Antibody Fv variants against a dinitrogenase iron-molybdenum cofactor biosynthesis domain-containing protein

A phenylalanine near the end of a helix marks the site on this bacterial target, flanked by strands and loops. The structures here are computed, and every effect on binding comes from how a prediction model rates the interface, not from measurement.

Target: MKIALVTDDGKMISRHFGRASQYLVLSLENGEVVSRELRPKLSHHQKDHHEAQTHHNHGESEDQHHQRHVSMVEAIADCEVLICGGMGRGAYESMLRLKIKPIVTELTDVDEAVKAFLNGELVDHTELLH

Starting Fv: VH: QVQLQESGPGLVKPSETLSLTCTVSGFSINYNYWHWVRQAPGKGLEWLGVIIFGGLTIYNTPFTSRLTISVDTSKNQFSLKLSSVTAADTAVYYCARQDNRPFDHWGQGTLVTVSS VL: EIVLTQSPDFQSVTPKEKVTITCRASQSVSNALHWYQQKPDQSPKLLIKHASTLVSGIPSRFSGSGSGTDFTLTINSLEAEDAATYYCQQSDNQKSTFGQGTKLEIK

A model of the two together, with the target as the first chain:
């Protein structure tokens, strides 16, 4: 099983899904982390520093907002769960359509959140969605 | 309202595989933590394992070689398979949901007898 | 493995008495200790969560206390329907464990 945490530094969970620059991807087996990997994340404001192409046409509709979210999560398409400190309701719903289970957490430390996830105490705070 | 219901054969022969299914209603099995617990006649509760967010499994150490927990998301079900059973595996088997650590919802339990 | 040891294993009790049941953990479980009641031929029922929080709908004669390694379930004025087996459970790590149980019988 693979999970992703949204981060800028690989240590702290970002409170802003759209603005964050990285995913920390963890491979989990039998209650243990067996590998860790940082992956670049496309942000709403990223420019030439990340060689990322918009995978979808620009637009203003609900489907075009969804397609922007698809482009942002393509790097974690192999992950079953995404952990972030905050996101928009549209991003949350787009991830569910992509079969990625989002969790909005109040925890700020990556290692604490992973421990809480494995121990059954990581709570999804959907009341914190924008 | 979340409800859990165990189902499966009540009699299994020694050396065969015990197979049970928990049907969940009122909540998606792709979220939260889904446990199997058993209780031998006249004995205490024994935790067997968990499936986490429909994918990650953790087993109690004595069962790691014999136990498989899996999900069927299309039916909102999770299942237990216990291979190479003996009379010591005769028990009432419960499925349960974990909500913020405690097990807040339990199935009614199903007795499985291992006998020739 | 975290071992939970309950005391006593069973007790014969008179209605209206105060009953205490203890649970000792082999290592600290913080407040990740929960209490269940199980009546014959029934599934366990959650009474107390996180050491001391009474679950909604459970009578106020039930209370829990403790933290770390030593925990107590108290029934302040026992009623006949409280005759059951009581289990503590820890959830401090990914491999949950149960105490061996305490059976209460009415004299």

Numbering is sequential along each chain, not by an antibody scheme. At the start, heavy-chain Y33, I52 and F53 meet that phenylalanine, target F117. Heavy-chain L56 rests on target M1, L28 and E29, while heavy-chain Q98 and light-chain D92 and Q94 hydrogen-bond to target N119. Each trial is compared with the parent sequence, the best design so far.

Trial 1. Heavy-chain N30E/L56W is predicted to bind far more weakly. In the parent sequence, heavy-chain N30 touches target K101, which a glutamate might complement, but the variant has no reliable placement. Tryptophan may be too bulky for the leucine's spot on target M1, L28 and E29, although neither replacement is isolated.

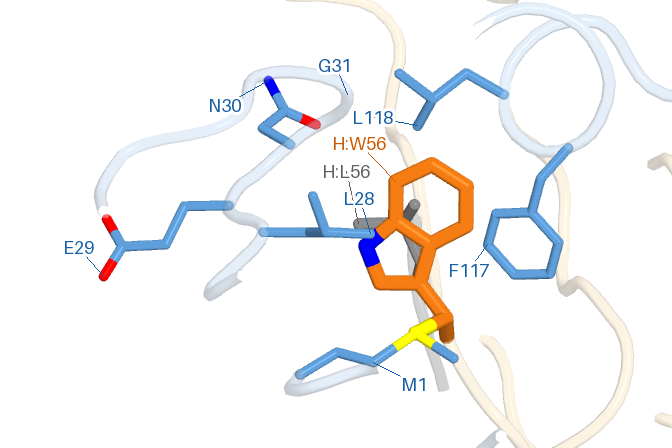
Heavy-chain L56W beside target M1, L28 and E29, with the old side chain gray, the new one orange and target residues blue. Only one of the repeated predictions is pictured each time, with dashes for its possible hydrogen bonds; the discussion ignores those that don't recur across predictions.

Trial 2. Light-chain D92N/Q94A comes out ahead in the prediction. Both CDR-L3 positions keep their backbone hydrogen bonds to target N119, while alanine gives up the glutamine's packing and hydrogen bond with target G31. No new contact explains the gain, though removing a negative charge near target E121 may help. Both replacements are carried forward.

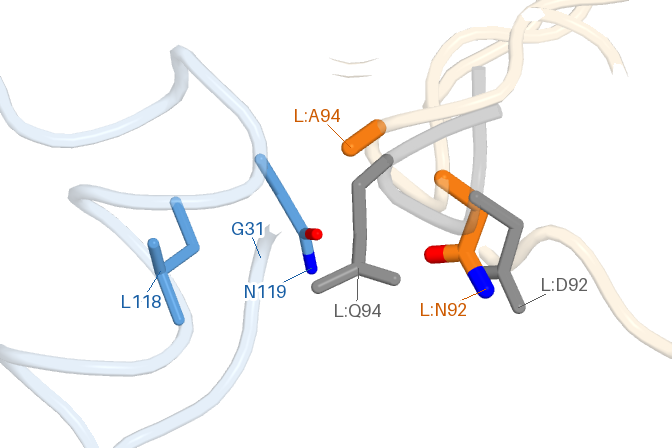
Light-chain D92N/Q94A with target G31, L118 and N119.

Trial 3. Heavy-chain Y33H/L56H falls far behind in the prediction. The CDR-H1 tyrosine lies against target F117 and G120 and hydrogen-bonds to the F117 backbone. Histidine is shorter than tyrosine and more polar than leucine, so either replacement could explain why no dependable complex emerges.

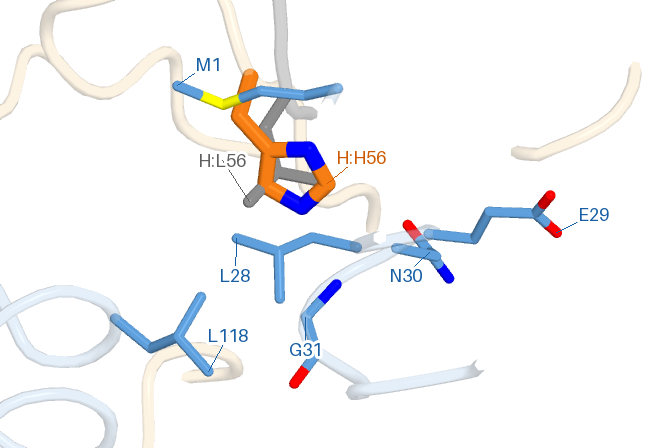
Heavy-chain L56H with target M1, L28 and E29.

Trial 4. With heavy-chain Y33L/F53W, predicted binding is much weaker. The parent sequence sets heavy-chain F53 against target V81, K101, I103 and F117, whereas the variant's docking is uncertain. Tryptophan may crowd that patch, and leucine cannot supply the tyrosine's hydrogen bond.

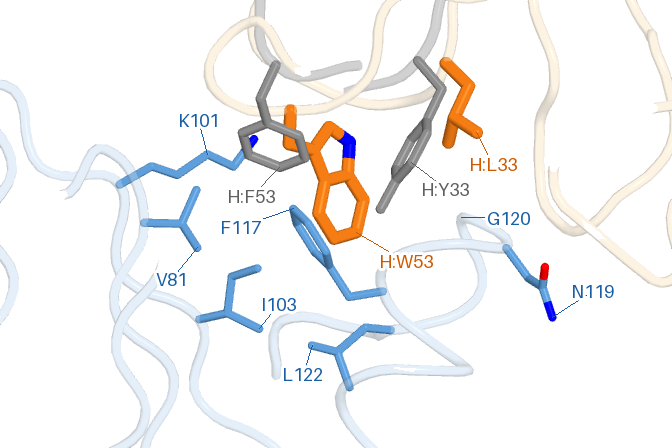
Heavy-chain Y33L/F53W among target V81, K101, F117 and G120.

Trial 5. Heavy-chain F53Y/N100L is predicted to bind more weakly. Leucine touches target V123 as asparagine does. Tyrosine keeps target V81 and K101 but loses I103 and F117, suggesting that its hydroxyl suits this nonpolar patch poorly. Elsewhere, backbone hydrogen bonding is gained between heavy-chain Y59 and target N30, and lost between heavy-chain R101 and target G120.

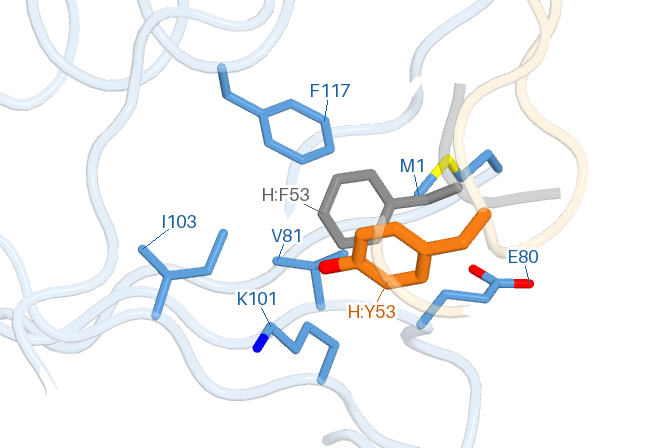
Heavy-chain F53Y with target V81, K101, I103 and F117.

Trial 6. The prediction puts heavy-chain Y33L/Q98L far behind. The original side chains hydrogen-bond to the target backbone at F117 and N119, respectively. Leucine side chains can make neither bond, which may be why the Fv finds no convincing position.

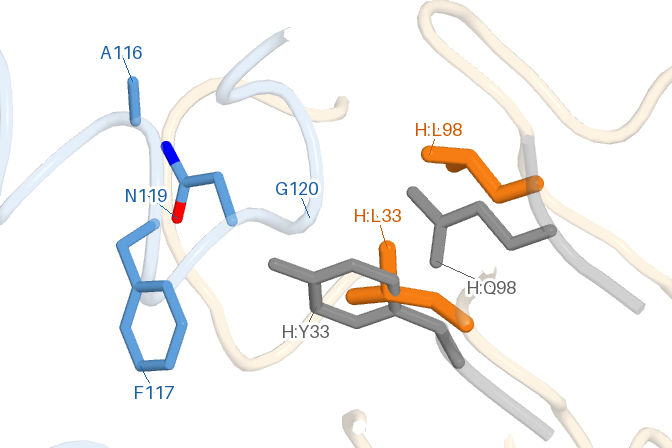
Heavy-chain Y33L/Q98L near target F117, N119 and G120.

Trial 7. Heavy-chain Q98R/N100Y is predicted to bind more tightly. In CDR-H3, arginine retains the bond to the target N119 backbone. Tyrosine keeps target V123 and adds packing against E121 and a backbone bond to G120. Light-chain H50, N92 and A94 gain contacts with target E121, K115 and L118, respectively, while heavy-chain R101 stops packing against E121. The broader interface may explain the gain, and both replacements are kept.

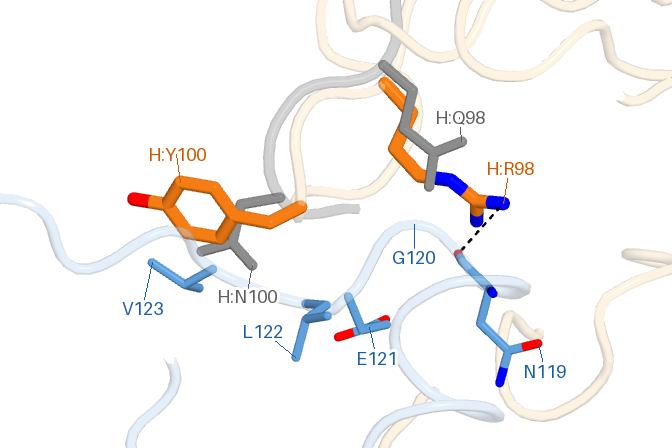
Heavy-chain Q98R/N100Y along target N119 to V123.

Trial 8. Heavy-chain Y31L/Y100N comes out behind in the prediction. Leucine only grazes target K101, where the tyrosine ring lies against it. Asparagine keeps target G120 and V123 but loses E121, and the bond from light-chain N92 to target K115 disappears. Any of these losses could contribute.

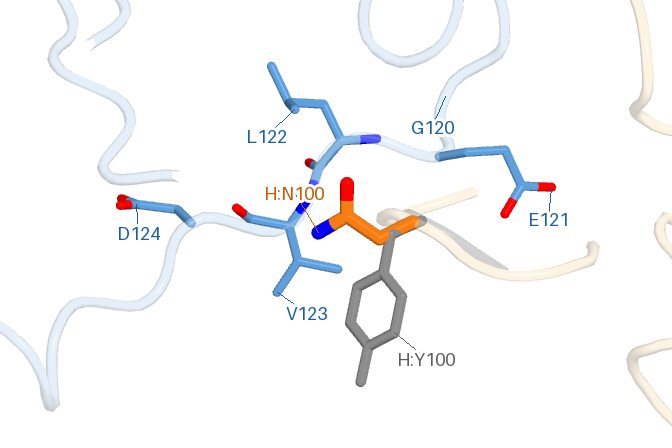
Heavy-chain Y100N with target G120, E121 and V123.

Trial 9. Heavy-chain Y100N/R101T comes out ahead in the prediction. Asparagine retains only target V123, and threonine makes no lasting contact where arginine brushes target G120. The contacts do not explain the improvement. Since Y100N is tolerated here, heavy-chain Y31L looks the likelier liability in trial 8. Y100N/R101T enters the parent sequence.

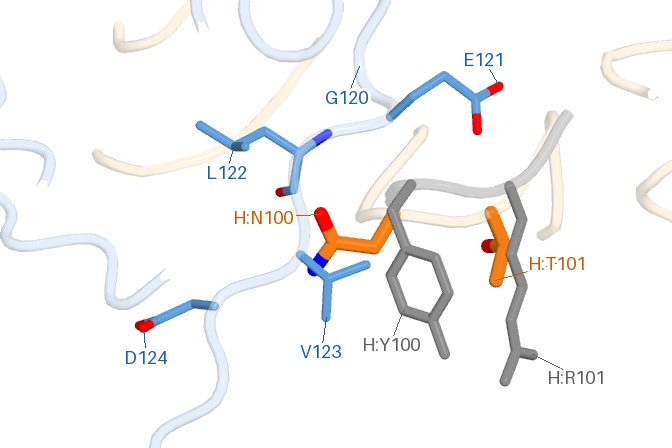
Heavy-chain Y100N/R101T along target G120 to D124.

Trial 10. Heavy-chain Y31F/L56F is predicted to bind far more weakly. Heavy-chain F31 still meets target K101, and heavy-chain F56 adds target N30, G31 and L118 to the leucine's partners. However, heavy-chain I52 loses target F117. The larger ring may wedge CDR-H2 away from the centre of the site, though the missing tyrosine hydroxyl could also matter.

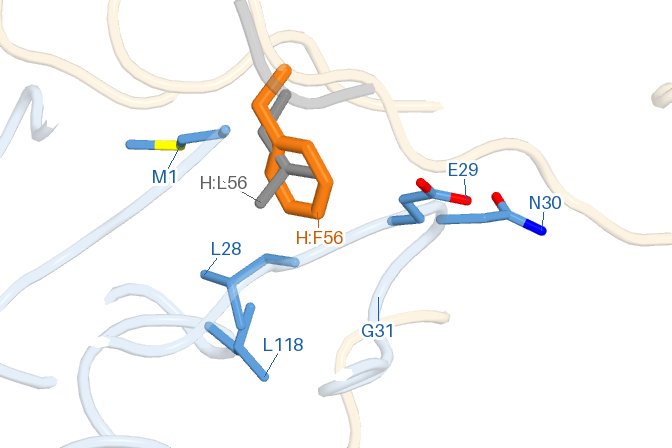
Heavy-chain L56F among target M1, L28 to G31 and L118.

Trial 11. Heavy-chain I58Q with light-chain A32M lands far behind in the prediction. Isoleucine rests on the target loop at N30 and G31, and alanine just reaches target E121. The variant cannot be placed reliably, perhaps because glutamine weakens that packing or methionine needs too much room.

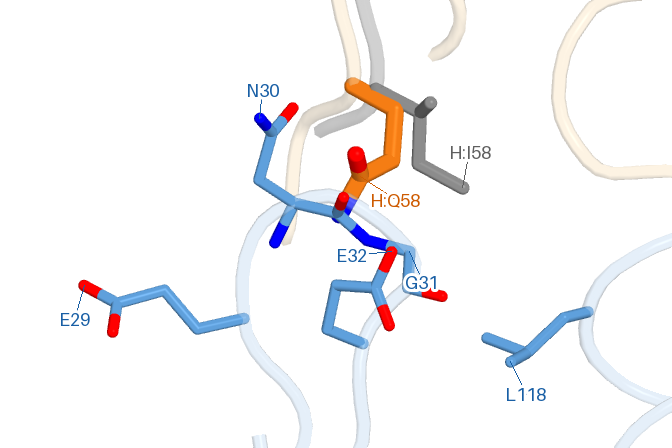
Heavy-chain I58Q near target N30 and G31, with the variant overlaid on the earlier design's pose.

Trial 12. For heavy-chain Y33F/L56W, modelled binding is much weaker. Phenylalanine lacks the hydroxyl that bonds to the target F117 backbone, and tryptophan again adds bulk beside target M1 and L28. No trustworthy arrangement results, and the two effects cannot be separated.

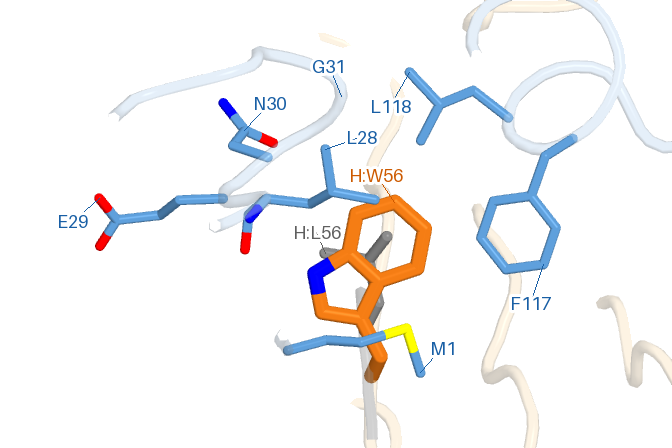
Heavy-chain L56W near target M1, L28 and E29, superimposed on the earlier design's pose.

Trial 13. Heavy-chain F53D with light-chain A94L is predicted to bind far more weakly. Aspartate puts a charge where a ring covers target V81, K101 and F117, and leucine enlarges a residue already touching target L118. Lost nonpolar packing or crowding could account for the poorly defined complex.

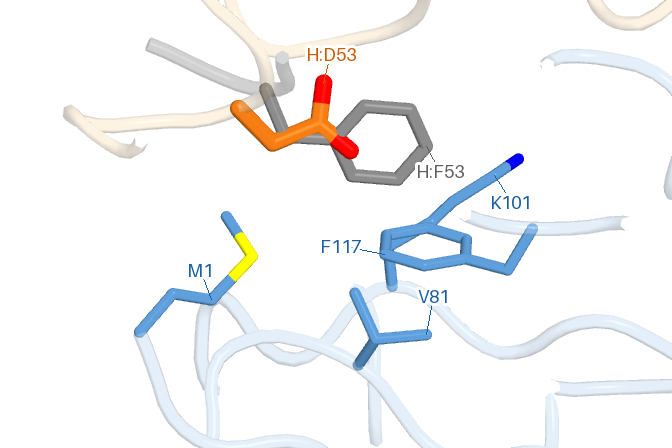
Heavy-chain F53D with target V81, K101 and F117, shown in the earlier design's pose.

Trial 14. Heavy-chain R98E with light-chain N92Q comes out far behind in the prediction. In the parent sequence, the arginine bonds to the target backbone at N119 and G120 and forms a salt bridge with E121, while the asparagine's backbone bonds to N119. Repulsion between glutamates is plausible, but the variant's placement is too uncertain to show it.

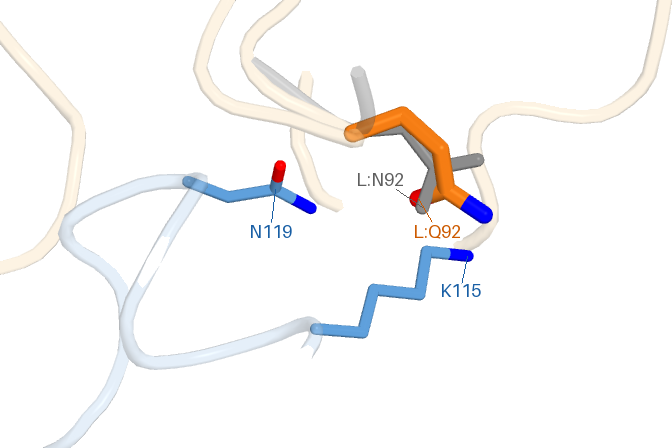
Light-chain N92Q beside target K115 and N119, overlaid on the earlier design's pose.

Trial 15. Heavy-chain Y33N/R98K is expected to bind much more weakly. Lysine preserves the salt bridge to target E121, but asparagine bonds to the target backbone at G120 and L122 instead of F117. The Fv shifts toward target D124 and T126, and heavy-chain Y31, F53 and L56 lose target K101, V81 and L28, respectively. This suggests that the tyrosine helps hold the interface in register.

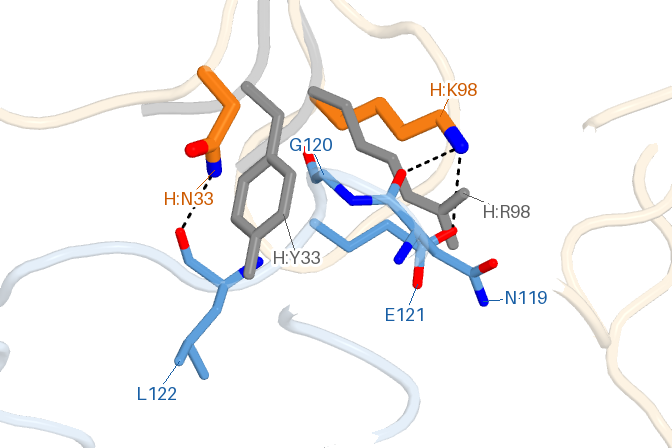
Heavy-chain Y33N/R98K along target N119 to L122, with the old binder overlaid on the new pose.

Trial 16. Heavy-chain I58L/R98D drops far behind in the prediction. Aspartate replaces the salt-bridge partner of target E121 with a like charge, and leucine changes the branching against target N30 and G31. The docking is unresolved, and repulsion is again a possible cause.

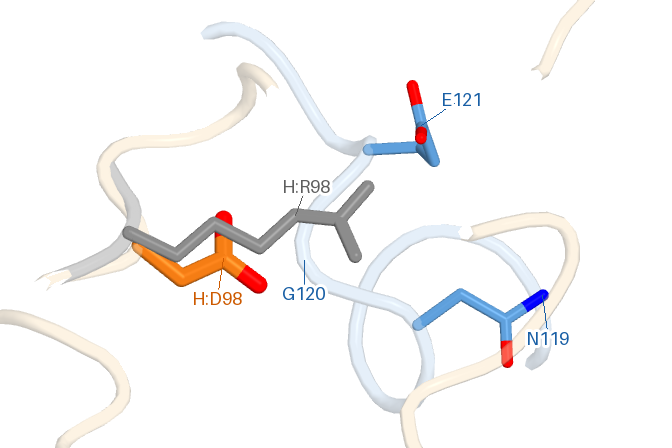
Heavy-chain R98D with target N119, G120 and E121, placed in the earlier design's pose.

Trial 17. Heavy-chain R98L with light-chain S96T comes out about level in the prediction. Leucine still touches target G120 but gives up the arginine's hydrogen bonds and salt bridge, and neither serine nor threonine holds a stable target contact. Those polar bonds therefore seem dispensable, which points toward heavy-chain Y33L as the problem in trial 6. The parent sequence stays.

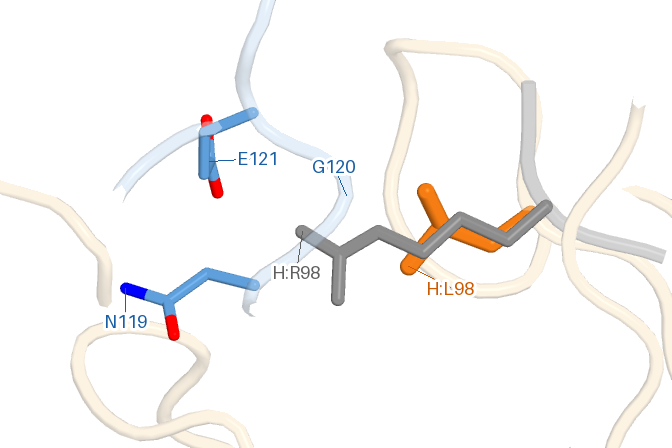
Heavy-chain R98L with target N119, G120 and E121.

The best design is that of trial 9, carrying heavy-chain Q98R/R101T and light-chain D92N/Q94A. It is predicted to bind far more tightly than the start, with a confidently modelled interface.

Final Fv: VH: QVQLQESGPGLVKPSETLSLTCTVSGFSINYNYWHWVRQAPGKGLEWLGVIIFGGLTIYNTPFTSRLTISVDTSKNQFSLKLSSVTAADTAVYYCARRDNTPFDHWGQGTLVTVSS VL: EIVLTQSPDFQSVTPKEKVTITCRASQSVSNALHWYQQKPDQSPKLLIKHASTLVSGIPSRFSGSGSGTDFTLTINSLEAEDAATYYCQQSNNAKSTFGQGTKLEIK

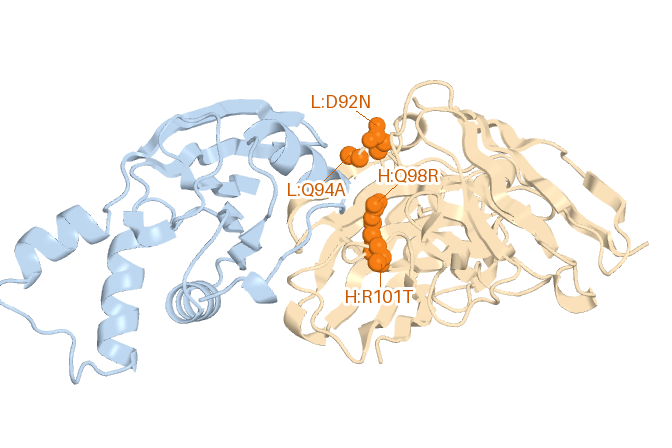
The whole final complex, with the target pale blue, the binder pale orange and side chains that differ from the start as orange spheres.

The predictions favor a closely fitted core around target F117: heavy-chain Y33 to hydrogen-bond to its backbone, and nonpolar heavy-chain I52 and F53 to cover it and nearby target V81. Around this they favor a ring at heavy-chain 31 against target K101, and aliphatic heavy-chain L56 and I58 along target M1 and L28 to G31. Neutral light-chain N92 and small A94 hold target N119 through their backbones, while light-chain H50 and S91 hydrogen-bond to target E121. Heavy-chain 98 accepts arginine or leucine beside target G120.

Because the replacements come in pairs, individual preferences remain inferences. Within that limit, the predictions disfavor replacing heavy-chain Y33 or I58, adding bulk or polarity at heavy-chain 53, placing a ring at heavy-chain 56, and putting an acidic side chain at heavy-chain 98.